# Residue replacements in a nanobody against peptidase M20

The target is peptidase M20 from Flavobacteriales.

Target sequence: MEIPDKLKFEYLLSLDNHIETKGIDNRKETMKKIFEITKKIADLGFGEKDIHGITTDEEVYIKYEKWRKANNV

Starting nanobody, numbered sequentially rather than by an antibody scheme: QVQLVESGGGLVQAGGSLRLSCTASGRISSNASMAWFRQAPGKEREFLATVYLSDGSTYYMDSVKGRFTISRDKGKNTVYLQMDSLKPEDTAVYYCTAITVYRRPTQYWGQGTQVTVSS

A model of the two together, with the target as the first chain:
Amino acid sequence: MEIPDKLKFEYLLSLDNHIETKGIDNRKETMKKIFEITKKIADLGFGEKDIHGITTDEEVYIKYEKWRKANNV
Amino acid sequence: QVQLVESGGGLVQAGGSLRLSCTASGRISSNASMAWFRQAPGKEREFLATVYLSDGSTYYMDSVKGRFTISRDKGKNTVYLQMDSLKPEDTAVYYCTAITVYRRPTQYWGQGTQVTVSS
């Protein structure tokens, strides 16, 4: 059992969006988005090691960058 | 690269209060955020509250709004969770997390601290 790729990509995107949103009044919304996605992953029964592993997995990052470009996000 | 250490957990009577602390060591970017989660036995991990370290802005989930307060120690990478009007339902392991950037955005977790609220 593993986290669906779409959730992994949405999680990485939520982190990128939060960091890239500098000096914007919407930083609260990007923080909220991160935690909503984290909750979705936790609701599927995954833990902190699984979530952290998304950010340290180079193959996931390669797929994520491809997915991001394909989805214009 | 970043280590988070929680403290302040323990046993408390219903209606009581407890303050948790979390200190981040290592490199923390200026746009980092820190947050609290909890996980009760047999339940899913639940997000509680977050604070953005650069300006101190906060966000709370409805389940704890008005009872829990997240705050930070200005100039340090330490955050607190003040928990008031505690209920047996608040019994859980409380986890600190941080979102920061070194090479790419990364989320880090502490080991957790146990909070037990007796009736």

All structures and binding effects here are predicted by computation, not measured.

1. Q: Suppose R103K is introduced into the binder's CDR3. What happens to binding?
A: It likely improves, and this variant becomes the incumbent, the best design so far. Arg103 has no stable partner, whereas Lys103 forms a salt bridge with target Glu58. Both are positive, so the shorter lysine may simply place its charge better. Elsewhere, binder Ser33, Phe37 and Phe47 gain packing against target His18, Met31 and Lys32, respectively.

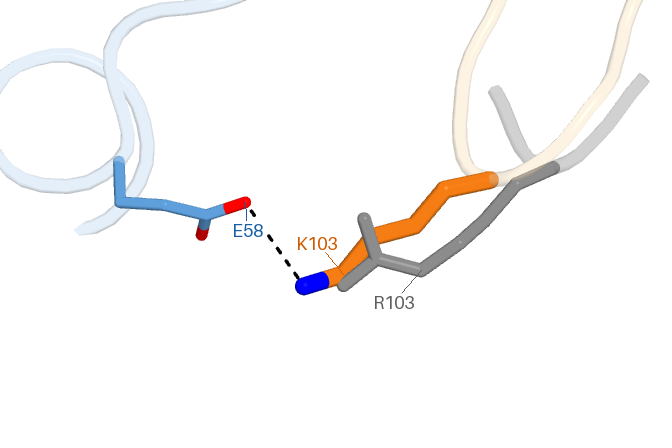
R103K beside target Glu58, with the old side chain gray, the new one orange and target residues blue. The close-ups each come from a single predicted structure, whose polar contacts are dashed; only those that persist from model to model count as bonds in the text.

2. Q: Compare the CDR3 variant carrying K103A and P105I with the incumbent: which binds more tightly?
A: The incumbent, by a wide predicted margin. Ala103 cannot pair with target Glu58. Ile105 keeps proline's contacts with target Leu15, Asp16 and Ile19 and even reaches Tyr61. Losing the charge, losing proline's rigidity, or both could be responsible.

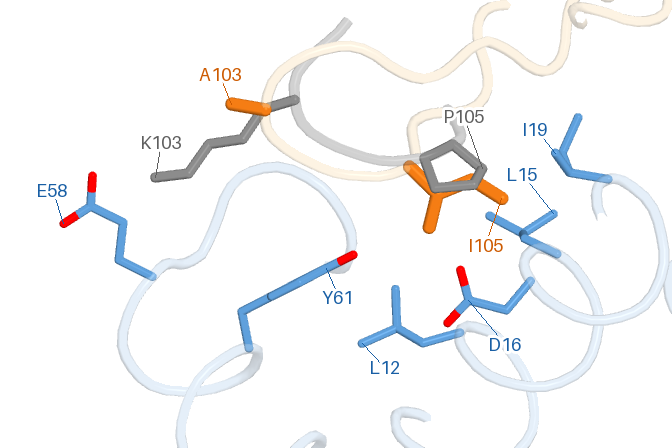
K103A and P105I with target Leu15, Asp16, Ile19, Glu58 and Tyr61.

3. Q: Could I99V, in CDR3, cost the binder some of its grip?
A: Yes, the modelled grip loosens. Ile99 rests against target Leu15, His18, Ile19 and Met31. Valine, one carbon smaller, keeps His18 and Ile19 but loses the others, suggesting that it fills this largely hydrophobic patch less completely.

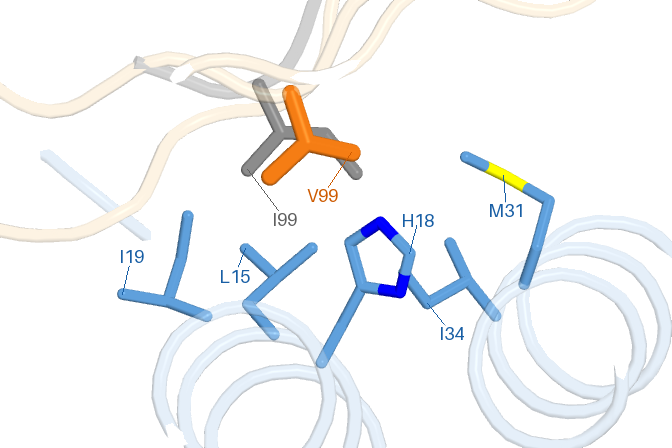
I99V among target Leu15, His18, Ile19, Met31 and Ile34.

4. Q: Does K103S weaken or strengthen the binder's hold?
A: It is predicted to weaken it. Serine is short and uncharged, and the salt bridge to target Glu58 disappears with nothing in its place. Since arginine and alanine also lack a lasting contact here, the position seems to need both lysine's charge and its geometry.

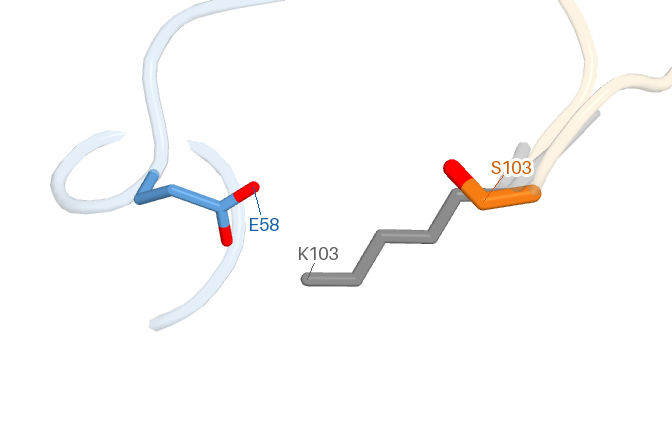
K103S near target Glu58.

5. Q: Does Y52F, in CDR2, disrupt association with the target?
A: Yes, computed association suffers. Tyr52 hydrogen-bonds to target His18, including its backbone. Phenylalanine still lies against target His18 and Arg27 and adds Met31, but it lacks the hydroxyl for those bonds. The extra packing apparently does not repay their loss.

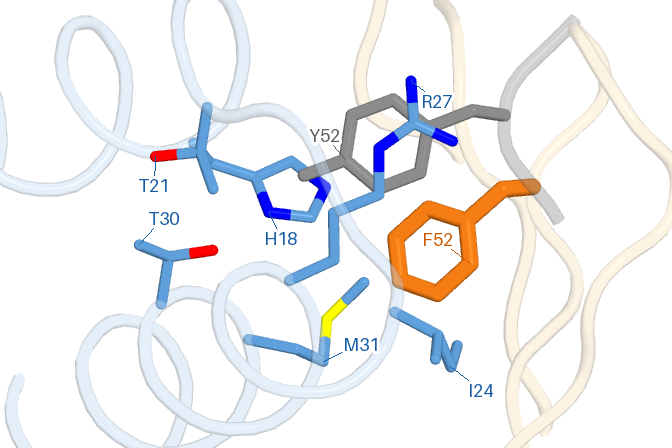
Y52F with target His18, Ile24, Arg27 and Met31.

6. Q: Suppose the binder receives I99K. How does binding respond?
A: It probably weakens greatly. The variant cannot be placed reliably on the target, so its contacts are unknown. Isoleucine sits among target Leu15, His18, Ile19 and Met31, where burying a charge without an acidic partner would plausibly be costly.

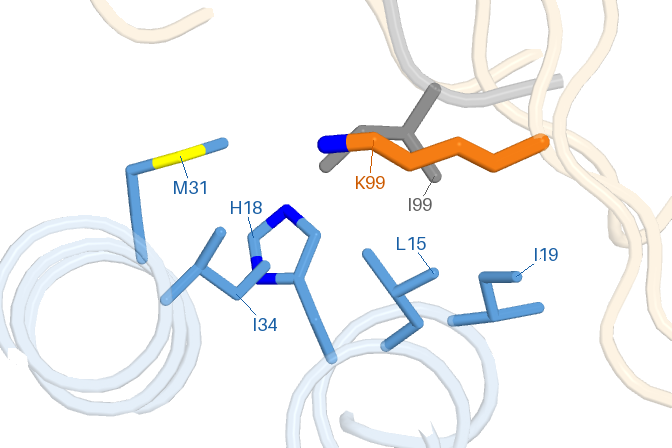
I99K with target Leu15, His18, Ile19, Met31 and Ile34.

7. Q: Which binds more tightly, the CDR3 variant Y108F or the incumbent?
A: The incumbent is expected to. Either ring leans on target His52, so the local contacts do not explain the difference. Farther away, binder Tyr52 loses its hydrogen bonds to target His18 and binder Phe47 leaves target Lys32, which may reflect a shift in how the nanobody sits.

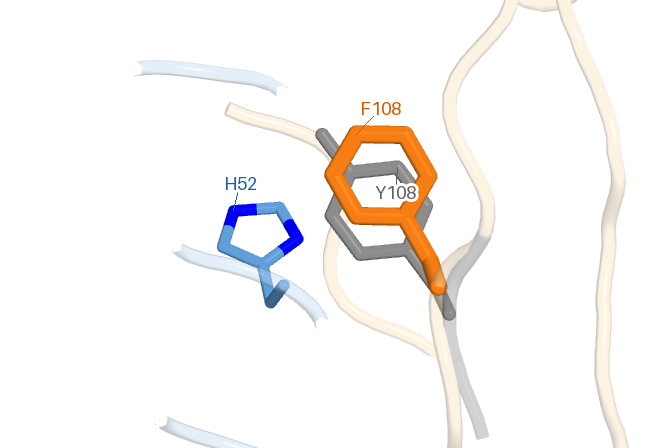
Y108F beside target His52.

8. Q: Could T106N, in CDR3, loosen the binder's grip?
A: Yes, the predicted loss is large. Thr106 packs against target Thr55, while Asn106 hydrogen-bonds to it instead. The binder's framework also loses packing with target Met31, Lys32 and Phe35. A new hydrogen bond need not be a gain, since polar groups must give up water to form one, and here the lost packing may be worth more.

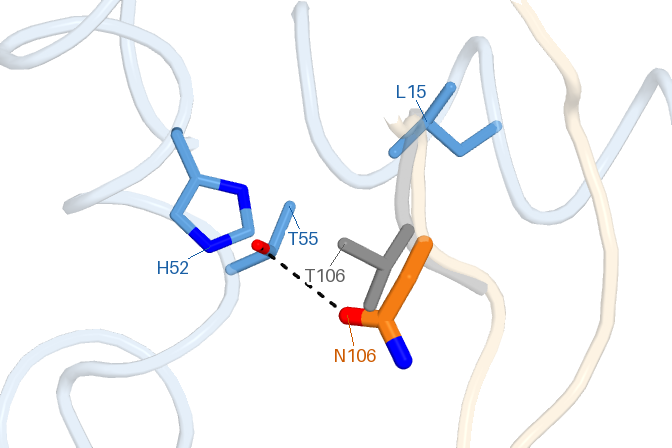
T106N with target Leu15, His52 and Thr55.

9. Q: Do S57E and Y59I together, both in CDR2, weaken or strengthen the grip?
A: Neither; the modelled grip is essentially unchanged, and the incumbent stays. Glu57 turns serine's hydrogen bond with target Arg27 into a salt bridge and also meets target Ile24. Ile59 retains tyrosine's contacts with target Ile24, Arg27 and Lys28. The replacements could each be neutral, or they could cancel.

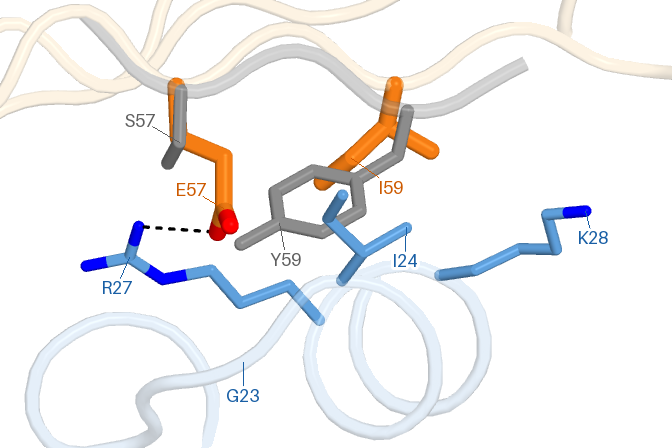
S57E and Y59I with target Gly23, Ile24, Arg27 and Lys28.

10. Q: Does Q107L, in CDR3, disrupt the binder's association with the target?
A: No, predicted association is far stronger, and this variant becomes the incumbent. Gln107 hydrogen-bonds to target Tyr11 and, through its backbone, to target His52. Leu107 gives up both bonds and packs against target Phe35, which binder Trp109 now also contacts. Covering this aromatic ring with a nonpolar side chain appears to outweigh the lost polar interactions.

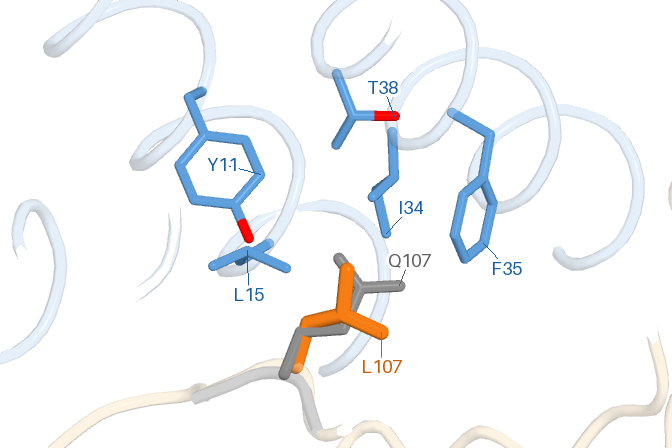
Q107L among target Tyr11, Leu15, Ile34, Phe35 and Thr38.

11. Q: Suppose Y52A and T106K are introduced together. What happens to binding?
A: It probably weakens. In the current incumbent, Tyr52 both touches and hydrogen-bonds to target Arg27; alanine keeps only the packing. Lys106 lies against target Thr55, as threonine does. The missing bond is a possible cause, but an effect of the added charge cannot be excluded.

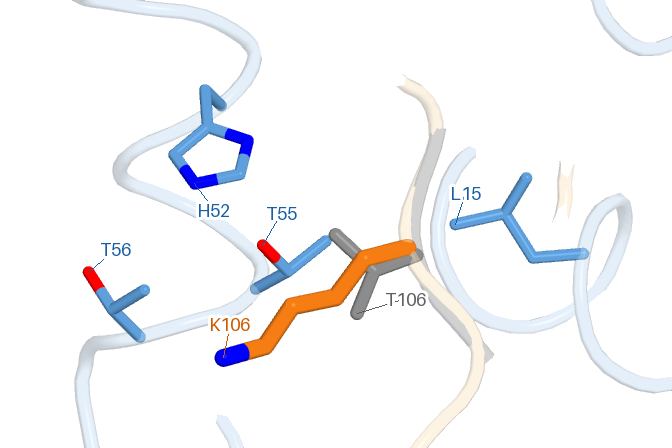
T106K with target Leu15, His52, Thr55 and Thr56.

12. Q: Compare the L107S variant with the incumbent: which holds the target more tightly?
A: The incumbent, by far, in the prediction. Serine restores the hydrogen bonds that glutamine makes with target Tyr11 and His52, but loses leucine's contact with target Phe35. This supports the inference that nonpolar packing matters more here than those bonds.

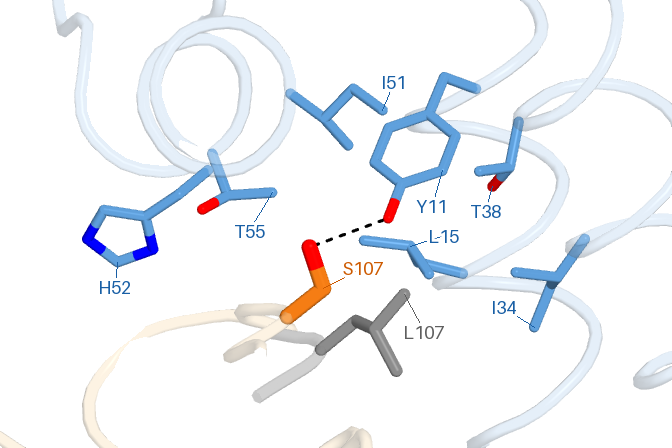
L107S with target Tyr11, Leu15, Ile34, Thr38 and His52.

13. Q: Could I99Y cost the binder some of its grip?
A: Yes, a great deal is expected to go. Ile99 nestles against target His18, Ile19 and Met31, whereas the tyrosine variant yields no trustworthy bound arrangement. With no new contacts to inspect, one can only infer that the ring is too bulky for this space.

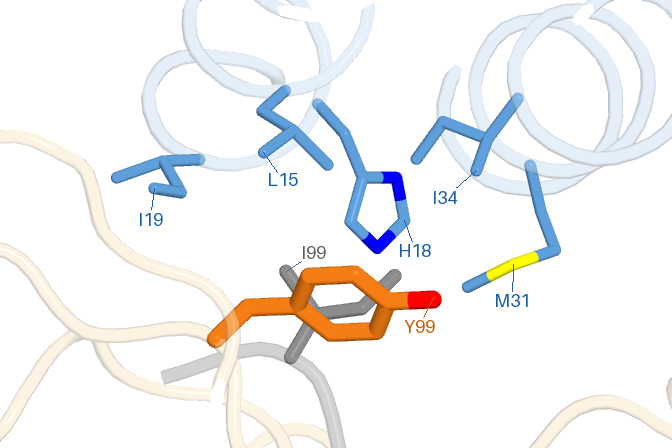
I99Y with target Leu15, His18, Ile19, Met31 and Ile34.

14. Q: Would Y59L combined with P105T strengthen or weaken the hold?
A: The computed hold weakens sharply. Leu59 keeps tyrosine's contacts with target Ile24 and Lys28. Thr105 keeps proline's with target Leu15, Asp16 and Ile19, adding a hydrogen bond to Asp16. However, binder Leu107 comes away from target Phe35. Proline may brace CDR3, which would also fit trial 2, though neither trial changes it alone.

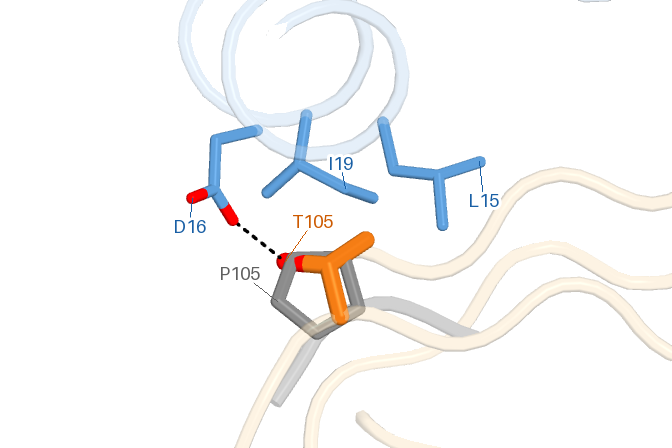
P105T beside target Leu15, Asp16 and Ile19.

15. Q: Does S33Q, in CDR1, disrupt association?
A: Yes, severely, according to the prediction. Serine and glutamine both hydrogen-bond to target His18. Elsewhere, binder Ser57 leaves target Ile24 and binder Met61 meets target Lys28. These contacts do not account for so large a drop; perhaps the longer side chain is hard to accommodate.

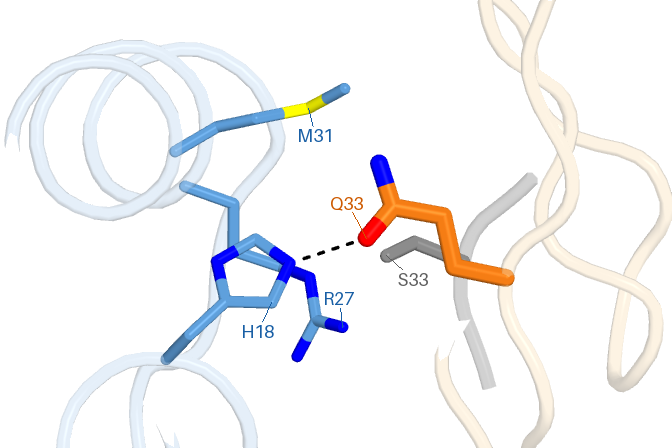
S33Q with target His18, Arg27 and Met31.

16. Q: Suppose L107V is made. What becomes of binding?
A: It likely becomes much weaker. Valine loses the contact with target Phe35 and only grazes target Tyr11, Leu15, Ile34 and His52. Binder Ile99 also parts from target Ile19. Being hydrophobic seems insufficient at position 107 without leucine's reach.

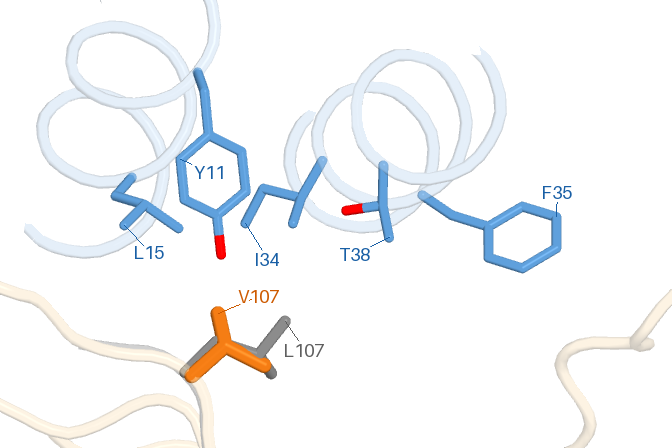
L107V among target Tyr11, Leu15, Ile34, Phe35 and Thr38.

17. Q: Compare the variant carrying Y59W and I99V with the incumbent: which binds more tightly?
A: The variant is predicted to, and it becomes the incumbent with both replacements. The larger ring of Trp59 keeps target Ile24 and Lys28 and extends to Lys32. Val99 retains isoleucine's contacts with target His18, Ile19 and Met31, whereas in trial 3 it loses Met31. That earlier setback makes tryptophan a tempting explanation, but the background differs, so the gain can be assigned only to the pair.

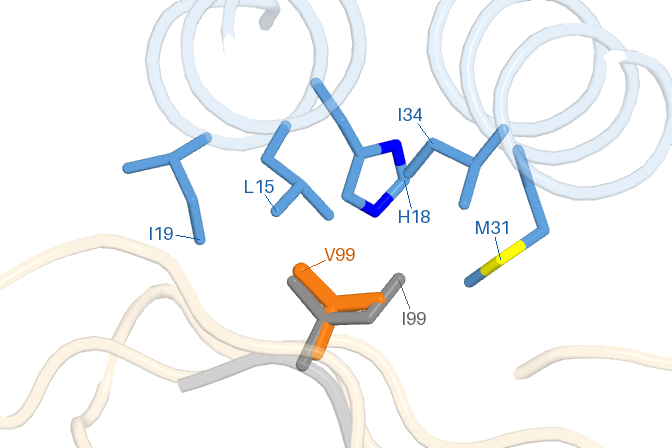
I99V with target Leu15, His18, Ile19, Met31 and Ile34.

18. Q: Could S33P together with Y52S loosen the grip?
A: Yes, the modelled grip is far looser. Ser33 now hydrogen-bonds to target His18 and Arg27, while proline, which has no donor, merely rests on His18. Ser52 loses tyrosine's packing against target Arg27 and just brushes target Ile24. Binder Asn31 also loses its contacts with target Ile19 and Arg27. Together, the replacements appear to undo the network around Arg27.

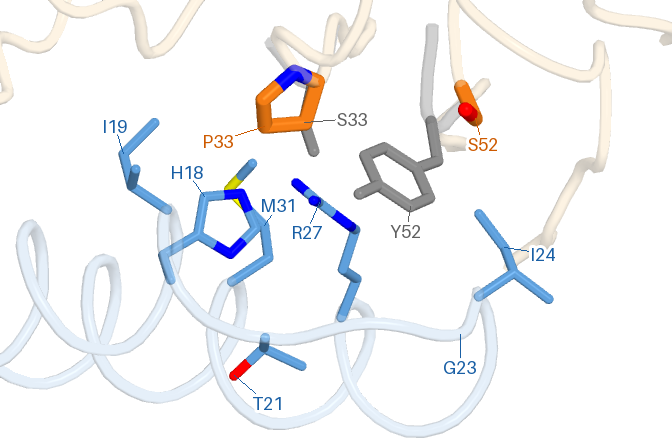
S33P and Y52S with target His18, Ile19, Ile24, Arg27 and Met31.

The best design overall comes from trial 17 and carries Y59W, I99V, R103K and Q107L. It is predicted to bind far better than the starting nanobody, and its interface is modelled with confidence.

Final sequence: QVQLVESGGGLVQAGGSLRLSCTASGRISSNASMAWFRQAPGKEREFLATVYLSDGSTWYMDSVKGRFTISRDKGKNTVYLQMDSLKPEDTAVYYCTAVTVYKRPTLYWGQGTQVTVSS

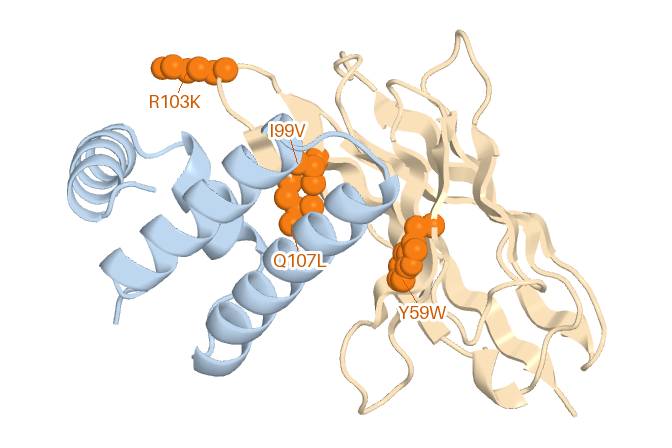
The whole final complex, with the target pale blue, the binder pale orange and the side chains that differ from the start as orange spheres.

What does this target want from a binder? In CDR3, the predictions favor leucine at 107, nonpolar and long enough to reach target Phe35, although that contact is not a steady feature of the final model. They favor lysine at 103, which joins binder Arg104 in pairing with target Glu58. Position 99 suits a branched aliphatic side chain against target His18, Ile19 and Met31: isoleucine, or valine in the company of Trp59 and Leu107. Binder Thr106 and Tyr108 are best kept against target Thr55 and His52, and Pro105 probably deserves keeping too.

Outside CDR3, the predictions favor a small hydrogen-bonding serine at 33 and tyrosine at 52, near target His18 and Arg27. Tryptophan at 59, tested only alongside Val99, spans target Ile24, Lys28 and Lys32. The binder's framework residues Phe37, Arg45, Phe47 and Trp109, never varied, together cover target Met31, Lys32, Phe35 and Glu48.

The predictions argue against a positive charge or a bulky ring at binder position 99, short or polar side chains at 107, and glutamine at 33. They also discourage trading packing for hydrogen bonds at 106 and 107.